User: What is the target here, and what surface does the nanobody face? These are the sequences I have.
Target: MEEVVETFWKNELKKDFPEHEKTLNHLFETLDHILDLARDYYLCKHQIRILERREKEELCNQYQETLDELHNELSYFIKKYSNQINYKSK
Starting nanobody: EVQLVESGGGLVQPGGSLRLSCAASGVTSGYSIMGWFRQAPGKGREFVATHLGLYSSSRTNYADSVKGRFTISRDNAGNSVYLQMNSLRAEDTAVYYCLFTNFDVGLPGEPYEYWGQGTQVTVSS

This is the structural model for those sequences.
């Protein structure tokens, strides 16, 4: 059950970073912090959907600010690691 | 049953400080948001600050009106949250409400945000 949920979070993250699936798969295996970030990113997105349906705008905004921060952090790691992979491959 | 108990409100002069506390009971362990909203007479409830415990780190968010003056913190167990309010102004006068929400995937019919009864903060000379 927990393994299935983890696969779901990873797949949801790839939907928002579709051109980086290879890099993300590698990061999930090599950096524990990325798994925590991915889980947090998914949970925030899920909470935003719930809060939007319940018209809880202020709480939704708080989760959205956190989601933006998580997105920036994920983007940083994805870009950094993609550059390392591309440099080494050349 | 989830219960939230606020304390620390009172009367203070402009420029003064107060520290609010909120203790949660009846919550399951896990990652959650705790925070503070406030309501002045005749106005809607407005966001003040949140502390969100995440797997990767904790995150804090503040309303622009309180940034640099208020600081939210949370104990290691995650069941209590605090609001240090410095440089208080008359416009900070309000009833301050503690908020708790589960970060977990919601269950049907489960209350998902819990509010305390509120604590009065009055900033007046």
């Amino acid at each position: 059950m927990e393994e299935v949920v983890e696969t779901f979070w990873k797949n949801e993250l790839k939907k928002d970073f579709p051109e980086h699936e290879k890099t993300l798969n590698h990061l999930f295996e090599t950096l524990d912090h990325i798994l925590d970030l991915a889980r947090d990113y998914y949970l925030c997105k899920h909470q935003i959907r719930i809060l939007e349906r319940r018209e809880k705008e202020e709480l939704c905004n708080q989760y959205q600010e956190t989601l933006d921060e998580l997105h920036n952090e994920l983007s940083y790691f994805i870009k950094k690691y993609s550059n390392q992979i591309n440099y080494k491959s050349k | 049953e989830v219960q939230l108990v606020e304390s620390g409100g009172g009367l203070v002069q402009p420029g003064g400080s107060l520290r609010l506390s909120c203790a949660a009971s009846g919550v399951t362990s896990g990652y959650s948001i705790m925070g503070w909203f406030r309501q002045a007479p005749g106005k809607g409830r407005e966001f003040v600050a949140t502390h969100l415990g995440l797997y990767s780190s904790s995150r804090t968010n503040y309303a622009d009106s309180v940034k640099g003056r208020f600081t939210i913190s949370r104990d290691n167990a995650g069941n209590s949250v605090y609001l240090q309010m410095n440089s208080l102004r008359a416009e900070d006068t309000a009833v301050y409400y503690c908020l708790f929400t589960n970060f977990d995937v919601g269950l049907p019919g489960e209350p998902y945000e819990y509010w305390g009864q509120g604590t009065q903060v009055t900033v007046s000379s």

Advisor: The target is a four-helix bundle protein from Flammeovirga, and the sequence may be only one domain of it. The modelled site runs along its helices. It mixes greasy residues (Leu43, Ile50, Leu59), the aromatic Tyr63, acids (Asp36, Asp40, Glu69, Glu73) and bases (Arg39, Arg54). Both chains are numbered sequentially, so nanobody positions don't follow antibody schemes. Nothing described here has been made or tested in a laboratory; structures and binding effects alike are predictions.

User: Start with CDR1, where isoleucine 33 faces target Tyr63. What does the substitution isoleucine 33 to leucine do?

Advisor: This mutant comes out ahead in the prediction and becomes the current lead. The contact hardly changes, since either side chain packs against target Tyr63. Leucine and isoleucine are equally greasy and equal in size, differing only in shape, and the contacts don't explain the gain.

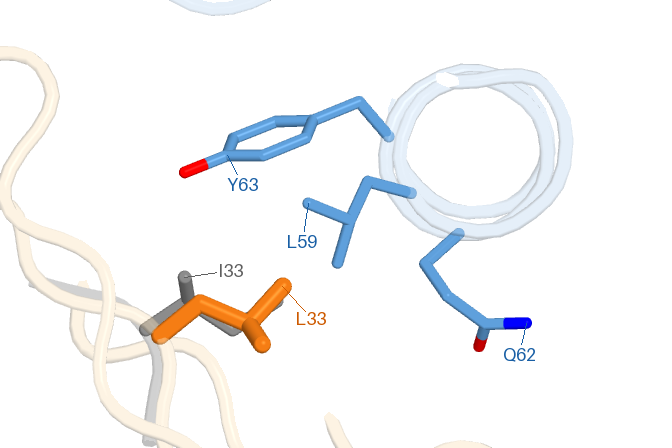
Isoleucine 33 to leucine (old gray, new orange), with target residues Leu59, Gln62 and Tyr63 in blue. Each close-up shows one of several predicted models, with close polar atoms joined by dashes; some don't hold up in repeat predictions, and the text doesn't count them.

User: Next, two together: tyrosine 31 to phenylalanine in CDR1 and tyrosine 55 to aspartate in CDR2. How does that pair fare?

Advisor: It draws level with the current lead, which stays. Tyr31 hydrogen-bonds to target Asp40 and packs on Asp40 and Leu43; Phe31 keeps only Leu43. Asp55 gains a salt bridge with target Arg39 but sits near the like-charged Asp36 and Asp40. Its backbone hydrogen bond to Asp40 survives. Perhaps the gains and losses offset each other.

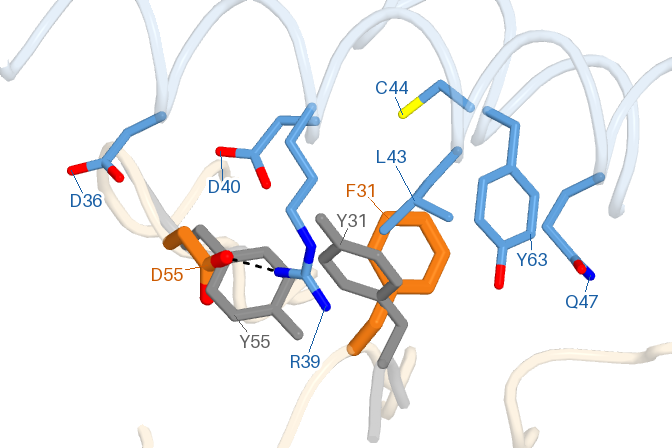
Tyrosine 31 to phenylalanine and tyrosine 55 to aspartate, near target Asp36, Arg39, Asp40 and Leu43.

User: What about leucine 54 to aspartate in CDR2, with tyrosine 112 to phenylalanine in CDR3?

Advisor: That mutant falls far behind, and the lead is unchanged. In the lead, Leu54 packs on target Asp40, while Tyr112 packs on Ile50 and Arg54. The model finds no reliable placement for the mutant, so there are no new contacts to compare. Putting a negative charge beside Asp40 is a plausible cause, but the pair can't show which substitution does the harm.

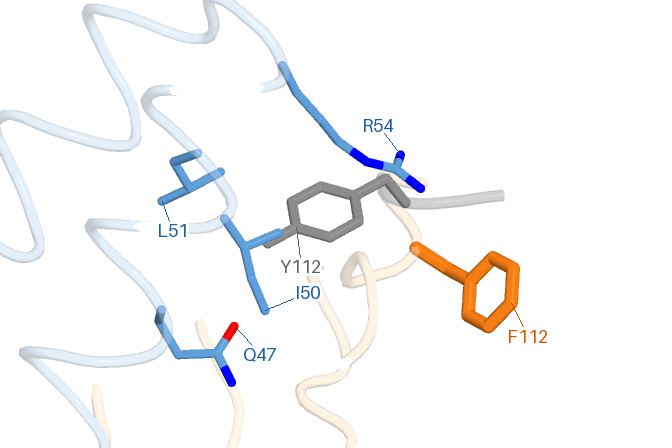
Tyrosine 112 to phenylalanine, laid onto the earlier design's pose near target Ile50, Leu51 and Arg54.

User: Then tyrosine 31 to valine together with leucine 54 to serine?

Advisor: Far behind again, so the lead holds. Tyr31's hydrogen bond to target Asp40 and Leu54's packing on the same residue are what the lead has to lose. Once more the model can't place the mutant dependably. Both side chains shrink, and Ser54 is also polar, so lost greasy bulk may matter, though the blame can't be divided.

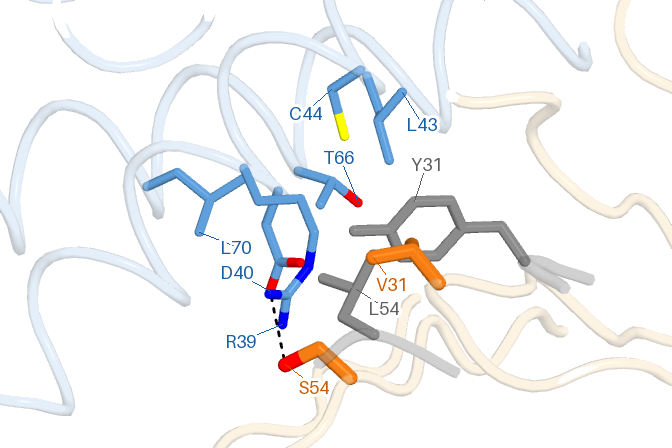
Tyrosine 31 to valine and leucine 54 to serine, near target Asp40, Leu43, Cys44 and Thr66.

User: Can we look at position 54 alone, with leucine 54 to asparagine?

Advisor: Alone, this substitution still lands far behind, and the lead remains. No trustworthy pose emerges, so the new contacts are unknown. But here nothing else changes, so the drop belongs to position 54. Asparagine is close to leucine in size but polar and uncharged, which suggests that greasiness matters here and that charge repulsion isn't needed to cause the loss.

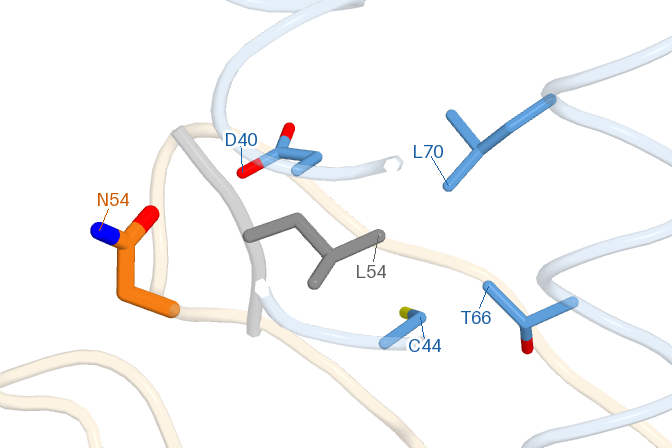
Leucine 54 to asparagine, laid onto the earlier design's pose near target Asp40, Cys44, Thr66 and Leu70.

User: Moving to CDR3, what does threonine 101 to histidine do?

Advisor: It comes out ahead, and His101 joins Leu33 in the current lead. Thr101 packs only on target Leu59. His101 packs on Leu51, Leu59 and Tyr63 and hydrogen-bonds to Tyr63, while the binder's Leu33 also picks up Leu59. A larger, aromatic side chain that can still hydrogen-bond seems to suit this partly greasy, partly polar spot.

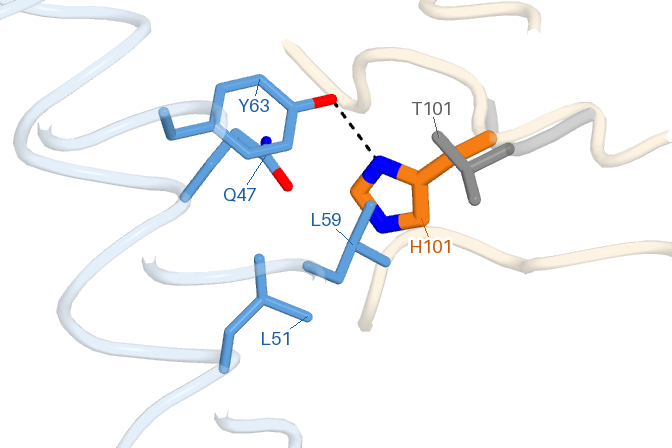
Threonine 101 to histidine, near target Leu51, Leu59 and Tyr63.

User: Now serine 56 to arginine in CDR2, with aspartate 104 to threonine in CDR3. Could a positive charge help near those acids?

Advisor: This pair comes out behind, so the lead stands. Ser56 packs on target Asp36 and Leu37 and hydrogen-bonds to Asp40 through both backbone and side chain. Arg56 merely grazes Asp36. Thr104 makes only marginal contact with Gln47, where Asp104 has no lasting contact. The binder's Ser57 gains a hydrogen bond to Asp40, yet Tyr55 loses its packing there. The long arginine probably fits less well than the small serine.

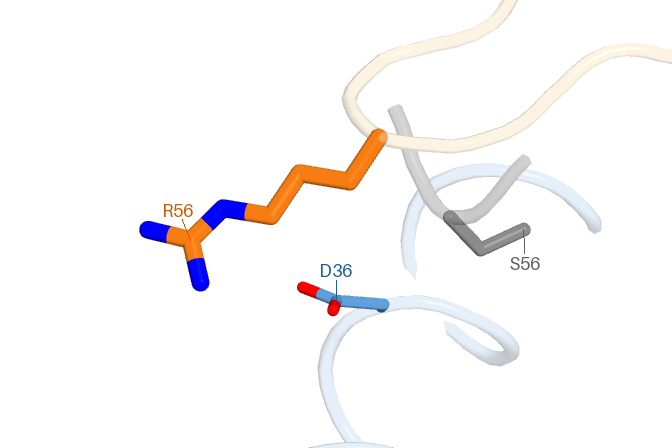
Serine 56 to arginine, with the old binder laid onto the new pose, near target Asp36.

User: Tyrosine 31 to phenylalanine returns, this time with glycine 53 to asparagine in CDR2. What happens?

Advisor: The mutant comes out ahead, so Phe31 and Asn53 are carried forward. In this lead Tyr31 has no lasting contact, whereas Phe31 packs on target Leu43, Cys44 and Tyr63. Position 53 touches nothing steadily before or after. Greasy Phe31 plausibly suits its new neighbors, but the pair doesn't prove that it earns the gain.

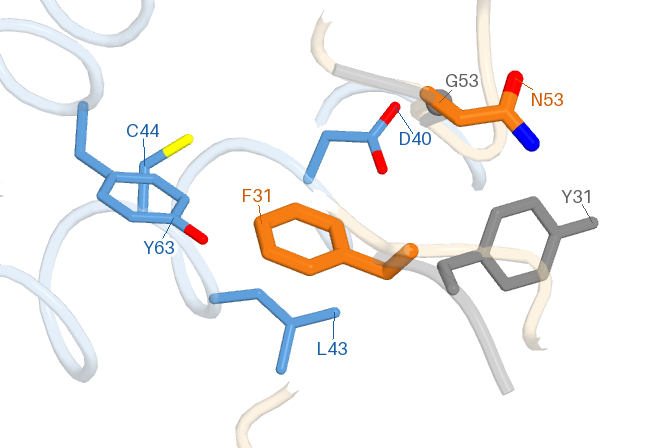
Tyrosine 31 to phenylalanine and glycine 53 to asparagine, near target Leu43, Cys44 and Tyr63.

User: With Phe31 in place, what does tyrosine 55 to aspartate do by itself?

Advisor: It comes out behind, and the lead keeps Tyr55. Tyr55 packs on target Asp36, Arg39, Asp40 and Leu43. Asp55 keeps the backbone hydrogen bond to Asp40 and gains a salt bridge with Arg39, but gives up Leu43. Its negative charge near Asp36 and Asp40 may outweigh that salt bridge. In the earlier pairing, on a different lead, the same change cost nothing visible.

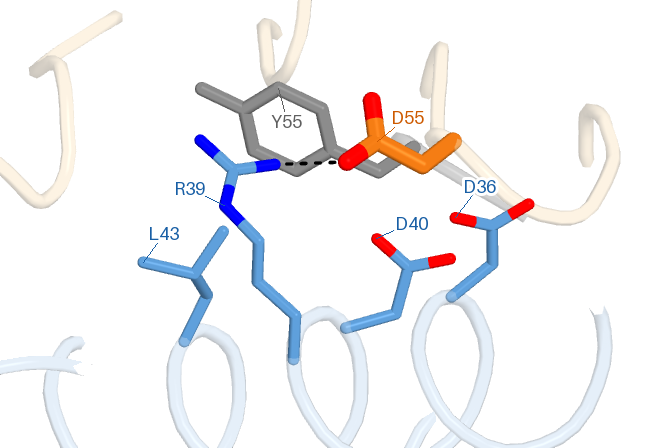
Tyrosine 55 to aspartate, near target Asp36, Arg39, Asp40 and Leu43.

User: What if position 54 stays greasy but grows: leucine 54 to phenylalanine, alongside leucine 99 to proline in CDR3?

Advisor: This one is behind too, and the lead is unchanged. Phe54 keeps target Asp40 and Thr66 and adds Cys44. Leu99 has only a marginal touch on Leu59, which Pro99 loses. Elsewhere, the binder's Glu110 gains a salt bridge with Arg54, while Phe31 loses Cys44 and Phe47 loses Glu58. These contacts don't clearly explain the drop, and neither substitution can be singled out.

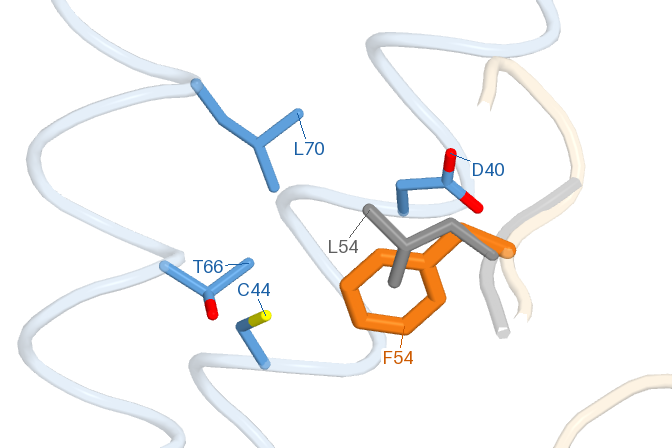
Leucine 54 to phenylalanine, near target Asp40, Cys44, Thr66 and Leu70.

User: And two tyrosines in CDR2, serine 56 to tyrosine and arginine 59 to tyrosine?

Advisor: Behind again; the lead keeps both original residues. Tyr56 reaches target His33 as well as Asp36 and Leu37, but only its backbone still hydrogen-bonds to Asp40. Arg59 holds salt bridges with Glu69 and Glu73; Tyr59 packs on Thr66, Glu69 and Leu70 instead. Phe31 also loses its three target contacts. Losing the positive charge opposite two acids is a likely part of the cost.

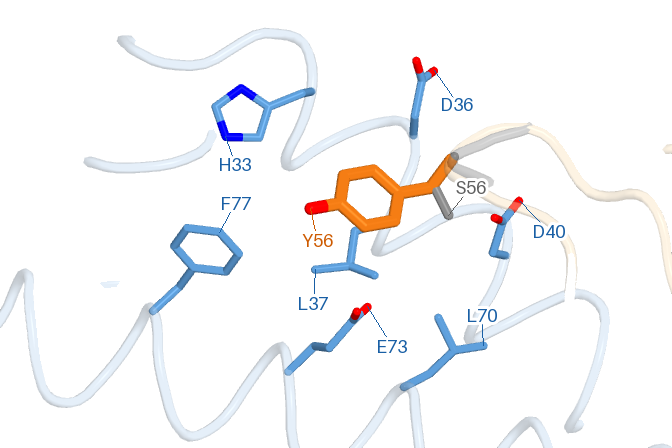
Serine 56 to tyrosine, near target His33, Asp36, Leu37 and Asp40.

User: How about asparagine twice: tyrosine 55 to asparagine and tyrosine 112 to asparagine?

Advisor: That mutant is about even with the lead, which doesn't change. Asn55 gives up target Arg39 and Leu43 but hydrogen-bonds to Asp40 through its side chain as well as its backbone. Asn112 drops Tyr112's packing on Arg54. The binder's Asp104 gains a backbone hydrogen bond to Gln47. New polar contacts may make up for the lost packing.

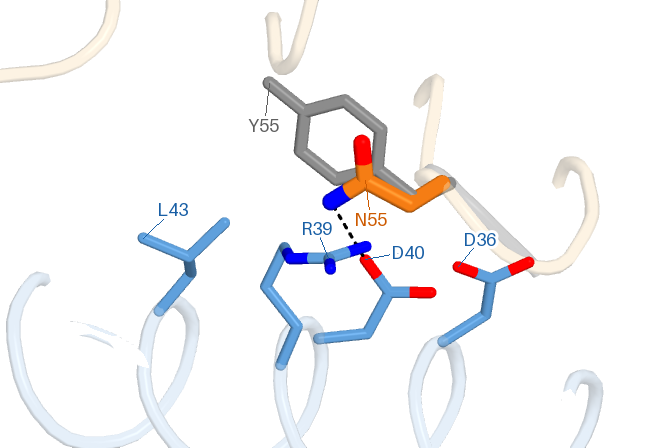
Tyrosine 55 to asparagine, near target Asp36, Arg39, Asp40 and Leu43.

User: Next, phenylalanine 31 back to tyrosine, plus histidine 101 to valine?

Advisor: The pair comes out behind, so Phe31 and His101 stay. Tyr31 only skims target Arg39, losing Leu43, Cys44 and Tyr63. Val101 keeps Leu59 but gives up Gln47, Leu51 and Tyr63, including the hydrogen bond to Tyr63. Valine is smaller and can't form that bond, a probable contributor, though the two changes aren't separated.

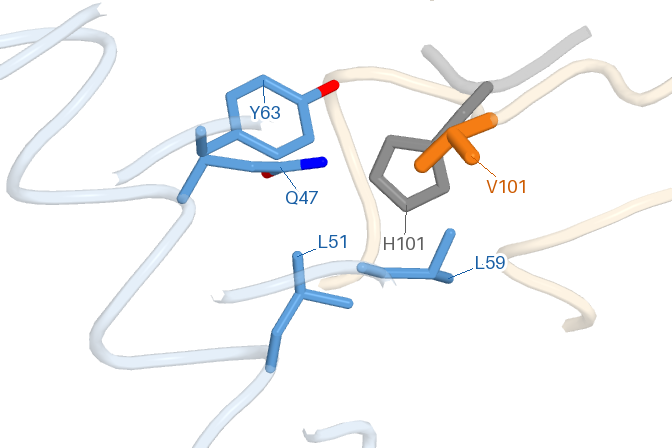
Histidine 101 to valine, near target Gln47, Leu51, Leu59 and Tyr63.

User: Could phenylalanine 31 become leucine, with tyrosine 112 to glutamine?

Advisor: The prediction can't separate this mutant from the lead, which therefore stays. Leu31 has just a slight touch on target Leu43, well short of Phe31's packing. Gln112 still packs on Arg54 and adds a hydrogen bond to it. The binder's Leu33 regains Leu59, while Leu54 loses Thr66. The new polar contact may balance the thinner packing.

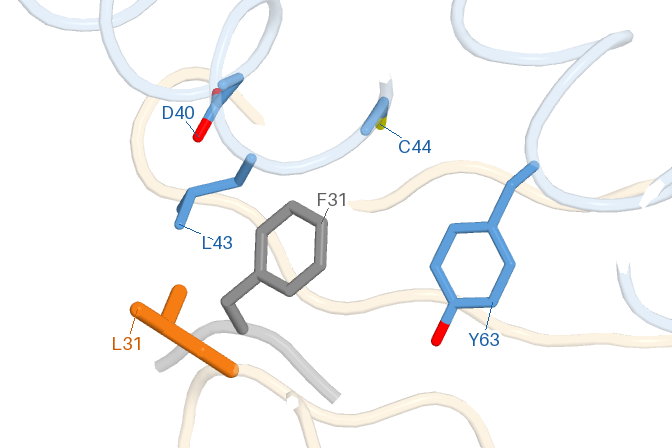
Phenylalanine 31 to leucine, near target Leu43, Cys44 and Tyr63.

User: What of leucine 52 to methionine with tyrosine 55 to arginine, both in CDR2?

Advisor: No real difference from the lead, so nothing is carried forward. Met52 keeps target Tyr63 and Thr66 and adds Gln62. Arg55 still packs on Asp36 and Arg39, and its backbone still hydrogen-bonds to Asp40. It sits near like-charged Arg39, but also near acidic Asp36, so the charge effects may roughly cancel. Phe31 loses its packing here without a visible penalty overall.

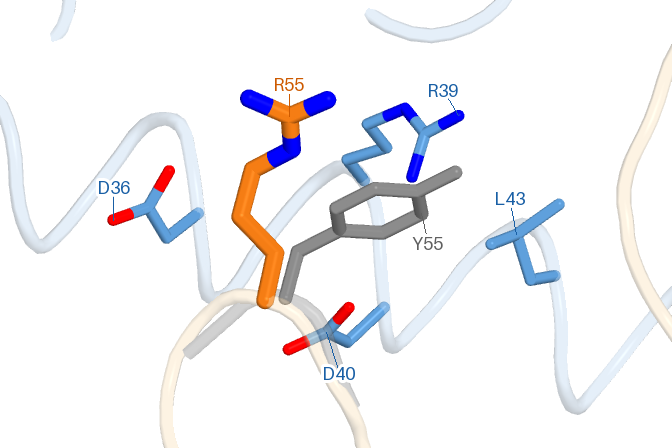
Tyrosine 55 to arginine, near target Asp36, Arg39, Asp40 and Leu43.

User: Then phenylalanine 31 to histidine, with proline 111 to tyrosine in CDR3?

Advisor: This mutant comes out ahead, and the lead now carries His31 and Tyr111. His31 has no lasting target contact, so Phe31's packing is gone. Tyr111, where proline touches nothing steadily, packs on target Ile50, and its backbone hydrogen-bonds to Arg54. The new aromatic packing is a reasonable explanation, but the pair leaves the credit open.

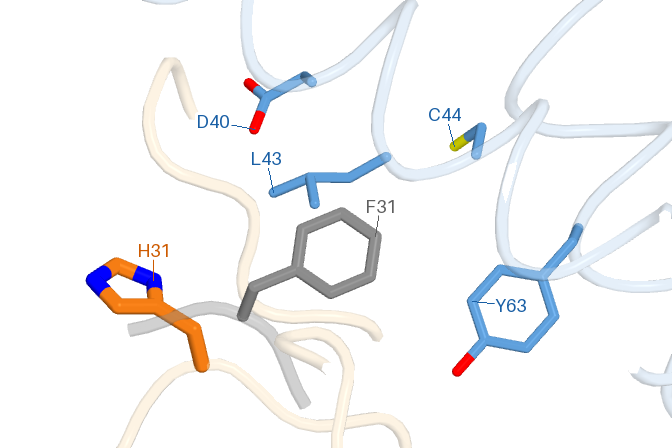
Phenylalanine 31 to histidine, near target Asp40, Leu43, Cys44 and Tyr63.

User: On that lead, what do leucine 33 to isoleucine and tyrosine 55 to serine do?

Advisor: They come out behind, leaving the lead as it was. Ile33 keeps target Leu59 but trades Tyr63 for Gln62. Ser55 hydrogen-bonds to Asp40 with side chain and backbone, yet loses Arg39 and Leu43. Serine's smaller size probably costs packing, though the change at position 33 may share the blame.

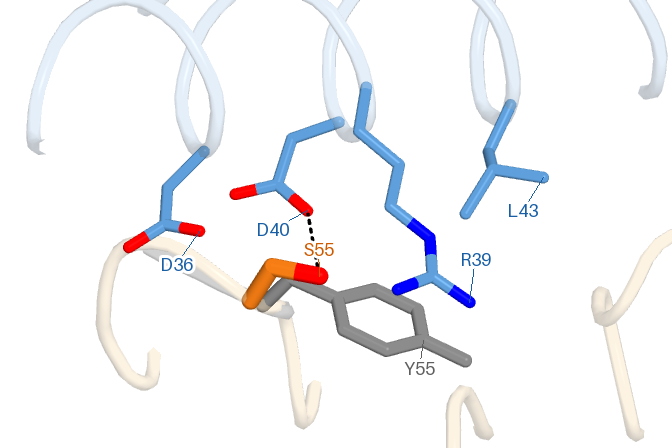
Tyrosine 55 to serine, near target Asp36, Arg39, Asp40 and Leu43.

User: And in CDR3, proline 108 to glycine with tyrosine 111 back to proline?

Advisor: It finishes level with the lead, which is kept. Pro111 still packs on target Ile50, adds Gln47, and keeps the backbone hydrogen bond to Arg54. Gly108 makes faint contact with Tyr42 and His46. The binder's Leu107 gains Val5, Phe8 and Tyr42, while Glu113 loses its salt bridge with Arg54. These shifts may offset one another.

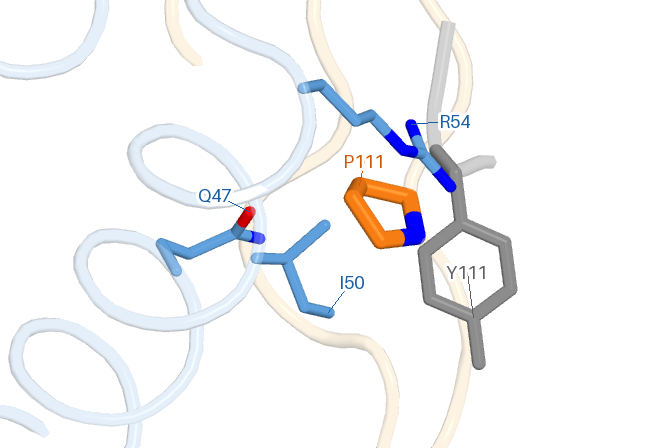
Tyrosine 111 to proline, near target Gln47, Ile50 and Arg54.

User: So which design is the best overall?

Advisor: It is the lead from the His31 and Tyr111 mutant, predicted to come out far ahead of the start. It carries five substitutions: His31, Leu33, Asn53, His101 and Tyr111.
Best design: EVQLVESGGGLVQPGGSLRLSCAASGVTSGHSLMGWFRQAPGKGREFVATHLNLYSSSRTNYADSVKGRFTISRDNAGNSVYLQMNSLRAEDTAVYYCLFHNFDVGLPGEYYEYWGQGTQVTVSS

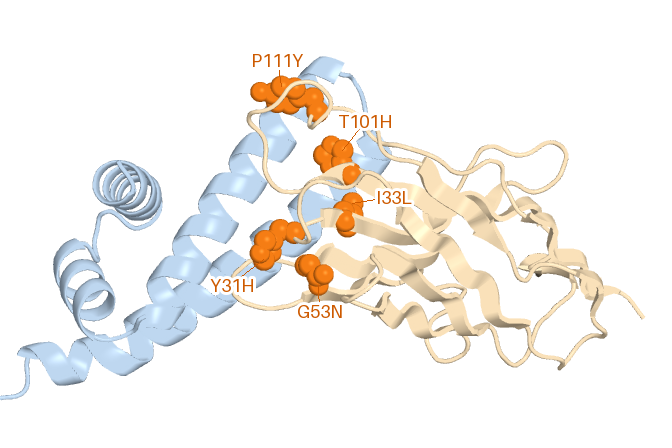
The whole complex, target pale blue and nanobody pale orange, with the side chains that differ from the start as orange spheres.

User: What, then, does this target want from a binder?

Advisor: The predictions favor a greasy core ringed by matched polar contacts. Position 54 is the clearest case: keep leucine. Asparagine alone is far behind, the pairs with aspartate or serine fare as badly, and a pair with phenylalanine is also behind. At 33, leucine beats isoleucine in the one clean comparison. At 101, histidine, aromatic and able to hydrogen-bond, suits target Leu59 and Tyr63 better than threonine.

In CDR2, keep small Ser56 against Asp36, Leu37 and Asp40, and positive Arg59 opposite Glu69 and Glu73. Both lessons rest on paired changes, so they are less certain. Tyr55 is a sound choice but not a strict need: pairs with asparagine or arginine hold level, while aspartate alone falls behind, so avoid adding negative charge near Asp36 and Asp40.

Positions 31 and 112 look more forgiving. Phenylalanine and histidine at 31 both appear in winning pairs, and asparagine or glutamine at 112 appears in level ones. Tyr111 arrives with a gain, yet a pair restoring proline matches it, so its own value stays open. Above all, avoid polar replacements at 54, and don't assume that more contacts mean stronger predicted binding.